# Building a Binder Against a Cyanobacterial DUF3124 Domain

Our target today is a DUF3124 domain-containing protein from Cyanophyceae, and our binder is a 77-residue minibinder.

Target sequence: MLLTACDAPKNNIPSPTSSPQVEPLTRITQPGTAISVKPEQIVISKGQIVYVPVYSHIYHGDKQEQFPLTVTLSIRNTSLTETIVIRSVRYYNSGGKLVKEHTEGNLQLPALATTEFFIPQQDSSGGSGANFIVEWVSEKKTVTEPIIEAVMISTRLQQGISFVTLGHVIQNIKP

Starting binder: EEYAENPEDAFEKAYEYVEKNAEELIREVQESGEPVKDFYLHYRDKDGNRYEVRITVQKKEDGTYKAFLFNYYSPAQ

Modelled complex:
Amino acid sequence: MLLTACDAPKNNIPSPTSSPQVEPLTRITQPGTAISVKPEQIVISKGQIVYVPVYSHIYHGDKQEQFPLTVTLSIRNTSLTETIVIRSVRYYNSGGKLVKEHTEGNLQLPALATTEFFIPQQDSSGGSGANFIVEWVSEKKTVTEPIIEAVMISTRLQQGISFVTLGHVIQNIKP
Amino acid sequence: EEYAENPEDAFEKAYEYVEKNAEELIREVQESGEPVKDFYLHYRDKDGNRYEVRITVQKKEDGTYKAFLFNYYSPAQ
Repeated sequence: MLLTACDAPKNNIPSPTSSPQVEPLTRITQPGTAISVKPEQIVISKGQIVYVPVYSHIYHGDKQEQFPLTVTLSIRNTSLTETIVIRSVRYYNSGGKLVKEHTEGNLQLPALATTEFFIPQQDSSGGSGANFIVEWVSEKKTVTEPIIEAVMISTRLQQGISFVTLGHVIQNIKP
Repeated sequence: EEYAENPEDAFEKAYEYVEKNAEELIREVQESGEPVKDFYLHYRDKDGNRYEVRITVQKKEDGTYKAFLFNYYSPAQ
């Protein structure tokens, strides 16, 4: 009896704010390769690359102790009427190495919607100088900029710590 | 940059590129020491419209690789 595929590891529940992506058709060209074959067309009129500081831990006690932190990245579409597209959300460690791309394809974020991404408390790979790099675009020049921020929380031991870092636009995407 | 007559043509050309070069693309991700790498293909049509196809090759948790193709269109000014 072969029970090889029935226990695929559950990953985190996909974000409910993911709009239907263009249906990717997976075509395996060799073992382990999957390709999305449907083009996604975006006429880019406005967009930004946003740097968000992240702490997967902080120091205290003269740097003798570390508090691990849960990180929640929040992307909030401030437009009353327009959808924006998140085209990547990438987590970099303190050494500037890419750890993970959190999106799978373009993520449409409707007017006033929020989407979130998590780094769990057990994940110390980022360090105290980590970041998210978020890329968003819109077909409308008049779209308001999303609010992008990270919330760090720890309840480790007897101390509760929470704080917010704000995203900083580091590049404008010009068509 | 190469010629493409429309967005669908640019995508098909990029898809063929991935099929022909899949082993090399996977190797480049492995050699980067990172789980994700982007590759860019650029196309232009006779009217000056530009197509950029980003190929994102990502190592999944089960050790397999997945390629995502994103086709972005920039109309001529």

Keep one thing in mind throughout: every structure and every verdict you'll hear comes out of a computer model, and nothing here has been measured at the bench.

## The third strand, near R87 and N106

The first variant is F70D/N71S, a pair of neighbouring substitutions on the binder's third strand. Predicted affinity increases, and the pair becomes our new baseline. Before the change, the binder's F70 lies against the target's G105 and N106, while N71 rests on P39. Afterwards, D70 forms a salt bridge with the target's R87 and a hydrogen bond with N106, and S71 pairs backbone to backbone with I42. The binder also shifts in its modelled pose, and its R54 now lies against R87. A negative charge facing an arginine is a plausible source of the gain, but the two substitutions arrive together, so neither can claim the credit alone.

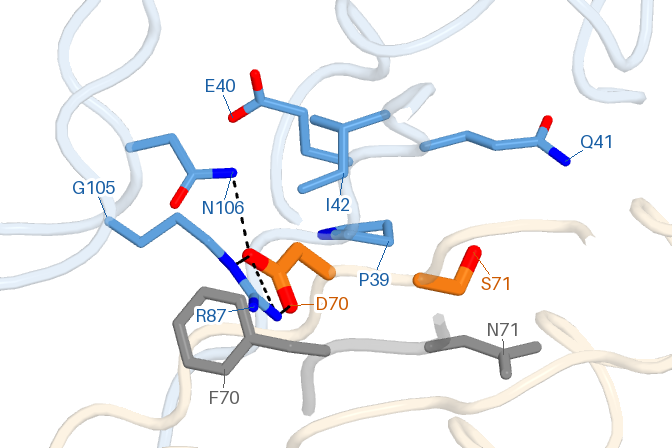
Close-up of F70D and N71S, with the old side chains in gray, the new ones in orange and the target's P39, E40, Q41, I42, R87, G105 and N106 in blue. The close-ups each come from a single predicted structure, whose polar contacts are dashed; the text counts only contacts that most of the models share.

Next comes D70T, at one of the positions we have just changed. This one is predicted to be harmful, so the baseline keeps D70. The aspartate's salt bridge with the target's R87 disappears, and so does its hydrogen bond with N106. The threonine makes only slight contact with E40, I42 and N106. Threonine is polar but uncharged, so the likely loss is the charge pairing with R87.

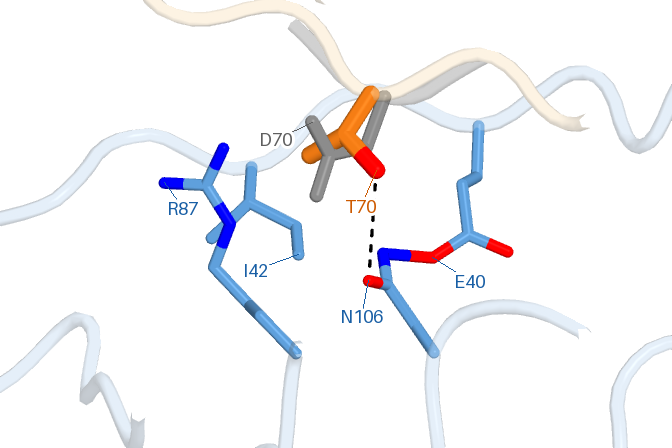
Close-up of D70T, with the target's E40, I42, R87 and N106.

## The first helix, over P39 and Q41

Now we move to the binder's first helix, with F11L. The modelled interface improves, and L11 joins the baseline. The original F11 has only marginal contact with the target's P39 and Q41. L11, although smaller, settles against P39, E40 and Q41. The pose moves as well: on the third strand, Y65 gains contact with the target's I35 and a backbone pairing with S36, and A67 now meets V37. My inference is that a compact nonpolar side chain fits this spot better than a bulky aromatic ring, letting the helix and strand seat together.

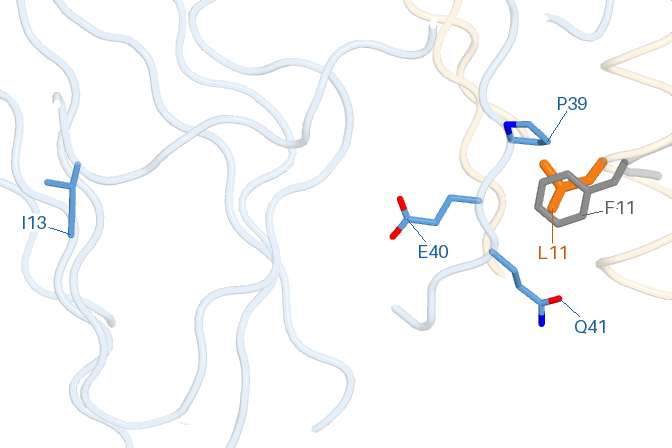
Close-up of F11L, with the target's I13, P39, E40 and Q41.

## Around E104

The next variant, K60H/F68H, puts two histidines on adjacent strands of the binder. Predicted affinity decreases, and the baseline stands. K60 begins with a salt bridge to the target's E104, and H60 has no lasting contact with the target at all. F68 begins against K38, E104 and G105, and H68 keeps the last two but loses K38. In the shifted pose, Q58 exchanges one backbone hydrogen bond for another, from T103 to E101, and L11 comes away from E40. Losing a dependable positive charge opposite E104 may well matter, but F68 changes at the same time, so we can't assign the blame.

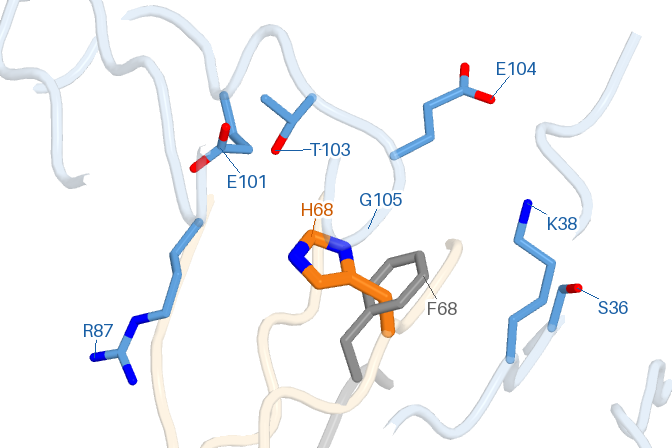
Close-up of F68H, with the target's S36, K38, R87, E101, T103, E104 and G105.

## Back along the first helix

Here is E8A, near the start of the helix. The substitution is predicted to be harmful, and E8 stays. In the baseline, E8 lies against the target's Q41, and A8 has no stable contact to replace it. The pose shifts too, and Y72, far along the binder chain, loses its contact with I42. The simplest reading is one of size: alanine is too short to cover Q41.

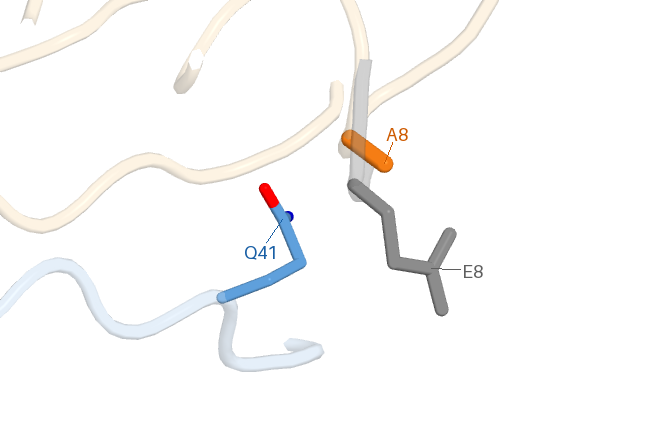
Close-up of E8A, with the target's Q41.

We return to position 11 with L11R. The modelled interface deteriorates, so the baseline keeps its leucine. L11 covers P39, E40 and Q41, whereas R11 only grazes V37, K38 and P39. There is a small gain, as Y73 picks up contact with V43. Against that, A67 loses V37, L69 loses P39, and S71 loses a backbone pairing with E40. Arginine is long and charged, and this part of the target offers it nonpolar neighbours in V37 and P39 and a like charge in K38. Together with the earlier F11, this suggests a spot for something both nonpolar and modest in size.

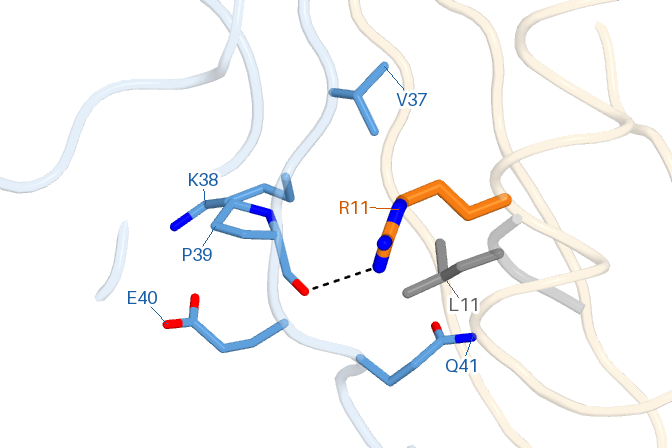
Close-up of L11R, with the target's V37, K38, P39, E40 and Q41.

## The second strand

Let's cross to the binder's second strand with R54Q/K66T, which also alters a lysine on the third strand. Predicted affinity falls sharply, and the baseline is unchanged. R54 starts with a great deal to do: its side chain hydrogen-bonds to the backbone of the target's R87, lies against that residue, and forms a salt bridge with E135, despite the like charges of R87 and R90 nearby. K66 has only light contact with I35, S36 and E104. With both replaced, the model no longer settles on a reliable placement for the binder, so there are no new contacts to compare. Glutamine can't form the salt bridge with E135, which may contribute, but K66T is part of the same variant.

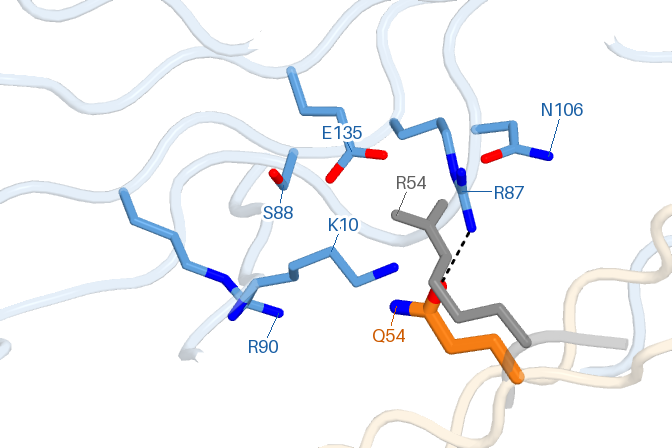
Close-up of R54Q, with the target's K10, R87, S88, R90, N106 and E135.

On the same strand we have Q58Y. It is predicted to be strongly harmful, and Q58 remains. Q58 touches the target's E101, and its side chain hydrogen-bonds to the backbone of T103. Y58 lies against E104 instead. As the pose shifts, K60 loses its salt bridge with E104, and Y65 loses both its contact with I35 and its backbone pairing with S36. A new contact between the binder's A22 and I35 doesn't make up the difference. Tyrosine is much bulkier than glutamine, so it probably displaces the neighbours that hold this edge together.

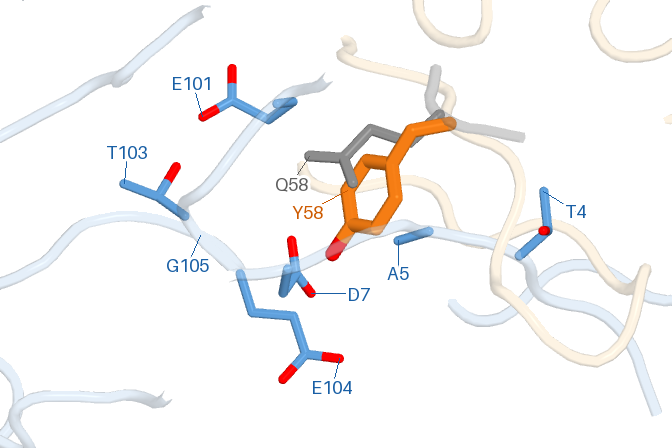
Close-up of Q58Y, with the target's T4, A5, D7, E101, T103, E104 and G105.

## The strand pairing and the helix above it

L69W takes us to the middle of the binder's third strand. The modelled interface deteriorates badly, and L69 stays in the baseline. The leucine nestles against the target's V37 and P39 while its backbone pairs with K38 and E40. W69 keeps P39 but loses V37 and both of those pairings. Up on the helix, L11 comes away from E40 and Q41, and Y15 from V37. A likely explanation is sheer size: tryptophan seems too large to sit between the strand and its partners.

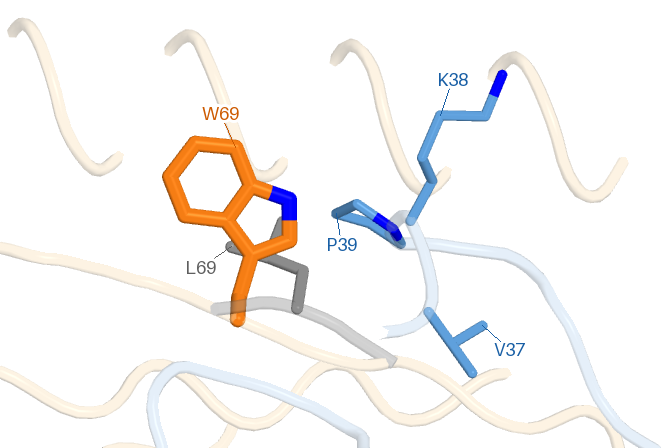
Close-up of L69W, with the target's V37, K38 and P39.

E19D is the gentlest-looking substitution so far, since it keeps the negative charge and removes just one carbon from the side chain. Even so, predicted affinity drops sharply, and the baseline holds on to E19. The glutamate's salt bridge with the target's R27 vanishes, and D19 has no lasting contact. In the shifted pose, L11 loses E40, L69 loses P39 and D70 loses I42, while Y72 gains a hydrogen bond to R87. The charge is the same in both, so reach is the natural suspect. Whether one lost salt bridge accounts for so large a drop is less clear.

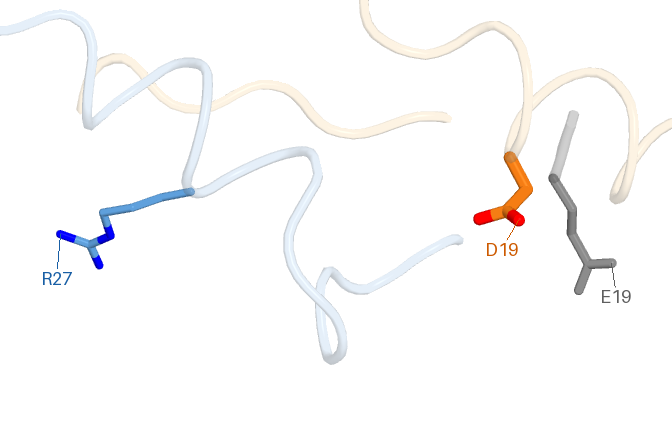
Close-up of E19D, with the target's R27.

## R54, S71 and D70

R54F tests the second-strand arginine by itself. It is predicted to be very harmful, and R54 is retained. As with the earlier glutamine variant, the model finds no dependable placement, so the phenylalanine's contacts can't be read. What goes missing is the arginine's salt bridge with the target's E135 and its hydrogen bond to the backbone of R87. An aromatic ring can supply neither, which is a reasonable, if partial, explanation.

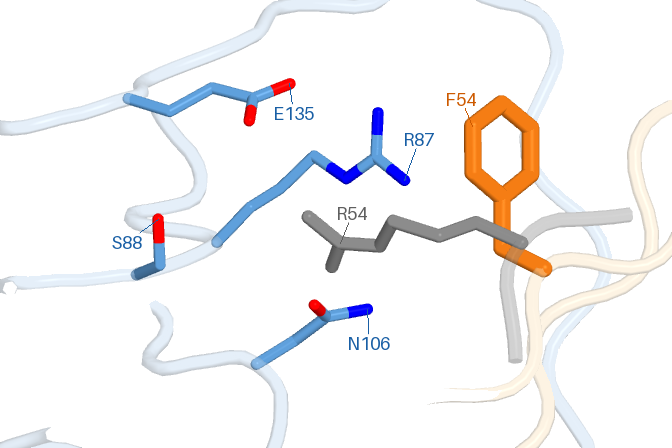
Close-up of R54F, with the target's R87, S88, N106 and E135.

Over to the third strand again, for S71E. Predicted affinity decreases, and S71 keeps its place. In the baseline, the backbone at S71 pairs with the target's E40 and I42. E71 has only loose contact with E40, Q41 and I42. Elsewhere, L11 loses E40, L69 loses V37, and E34 loses its hydrogen bond to the backbone of L98. The larger side chain may simply be hard to accommodate where the strands run so close.

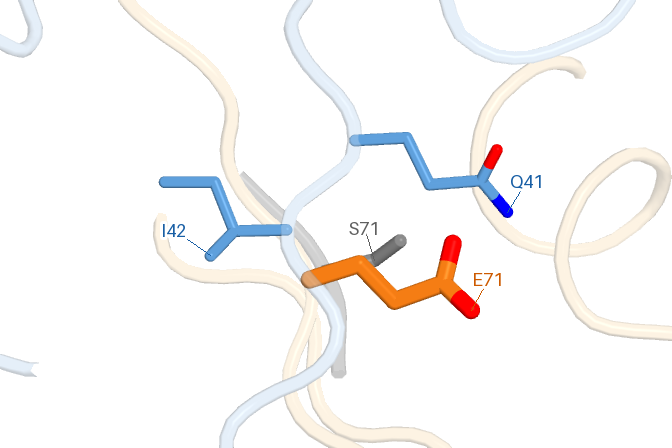
Close-up of S71E, with the old binder laid onto the new pose and the target's Q41 and I42 shown.

S71V asks the same question with a nonpolar side chain. It, too, is predicted to be harmful, and the baseline is untouched. V71 gains contact with the target's Q41 but gives up the backbone pairings with E40 and I42. Valine has no charge, so charge can't be the common thread between these two variants. Bulk can, since both replacements are larger than serine.

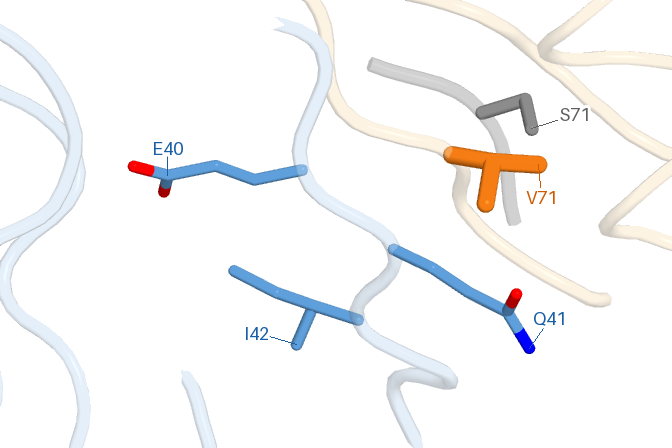
Close-up of S71V, with the target's E40, Q41 and I42.

One position back, we have D70Q. The modelled interface deteriorates, and D70 stays. Q70 keeps a hydrogen bond with the target's N106 and adds one to the backbone of R87, but the salt bridge with R87 is gone. The pose shifts, bringing new contacts for V18, Q58 and F68, while R54 loses its hold on R87 and P35 comes off L98. So polarity alone appears insufficient here. As with the threonine, what's missing is the negative charge.

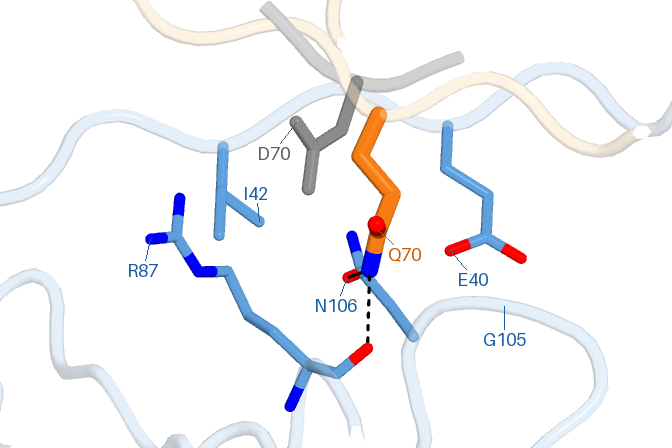
Close-up of D70Q, with the target's E40, I42, R87, G105 and N106.

## The centre of the strand pairing

A67L enlarges a small nonpolar residue on the third strand. It is predicted to be helpful, and L67 enters the baseline. A67 touches the target's I35 and V37, and its backbone pairs with S36 and K38. With L67, that pairing moves to A34 and S36. The helix reseats as well: L11 trades E40 and Q41 for V37, while Y15 and V18 both reach I35. E34 loses its hydrogen bond to the backbone of L98. The new leucine's own side chain shows no clear new contact, so the gain may come from the shifted pose, with more of the helix meeting nonpolar target residues.

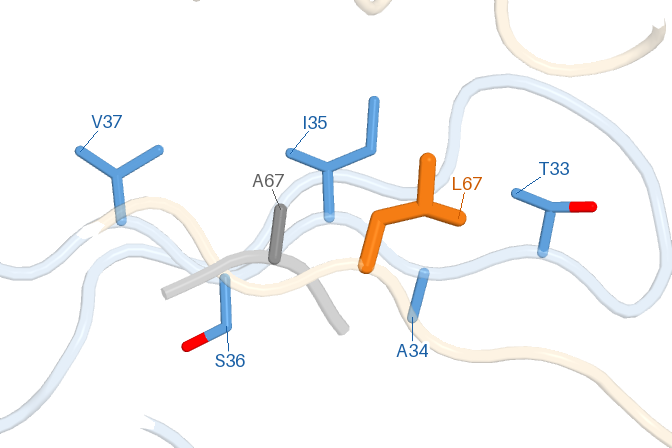
Close-up of A67L, with the target's T33, A34, I35, S36 and V37.

E23R/L69V pairs a charge reversal on the helix with a trimmed side chain on the third strand. Predicted affinity falls sharply, and the baseline stays as it is. At position 23, glutamate and arginine both lie against the target's Q30, so the contacts there explain little. At position 69, the leucine's contact with V37 disappears, and its backbone pairings with S36 and K38 give way to one with E40. Y15 also loses R27 and I35. Valine may be too small to fill the leucine's place, but the two substitutions can't be separated.

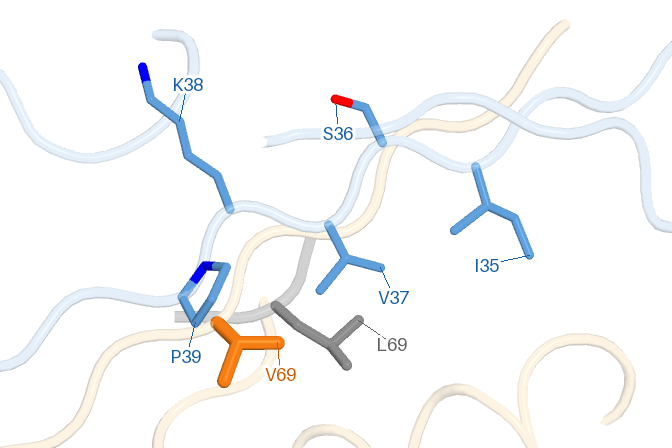
Close-up of L69V, with the target's I35, S36, V37, K38 and P39.

## The design we end with

The overall best is the baseline as it now stands, carrying F11L, A67L, F70D and N71S. Its predicted affinity is far higher than the starting design's, and the model places its interface with confidence.

Final binder: EEYAENPEDALEKAYEYVEKNAEELIREVQESGEPVKDFYLHYRDKDGNRYEVRITVQKKEDGTYKLFLDSYYSPAQ

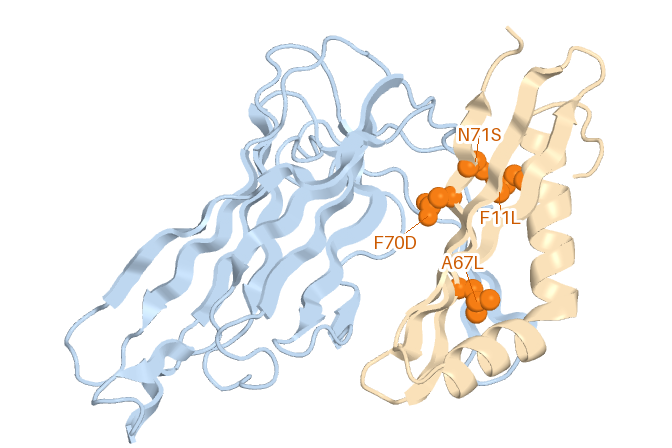
The whole final complex, with the target in pale blue, the binder in pale orange and the side chains that differ from the start as orange spheres.

## What this target wants from a binder

The predictions favor a third strand that pairs closely with the target's edge from A34 to I42, with a helix lying over its nonpolar residues. At position 11, they favor leucine over both phenylalanine and arginine, so think nonpolar and moderate in size. At 67, leucine does better than alanine. At 69, leucine is preferred to tryptophan, and valine also fares poorly, though only alongside E23R.

Near R87 and N106, position 70 calls for a negative charge: aspartate outperforms threonine and glutamine, while its advantage over phenylalanine was seen only together with N71S. Position 71 favors small serine over glutamate and valine.

On the second strand, keep arginine at 54. Phenylalanine is strongly disfavored there, and glutamine fails too, though in company with K66T. Keep glutamine at 58 rather than tyrosine. K60 and F68 both face E104 in the final model and look worth preserving, although they were only changed together. On the helix, glutamate is favored at 8 over alanine and at 19 over aspartate. In the final model, though, E19 rests on T29 rather than bridging to R27, so the reason for that preference remains open.

What should you avoid? Bulk where the strands pair, charge where the helix meets nonpolar surface, and the loss of the charged side chains that face R87 and E104.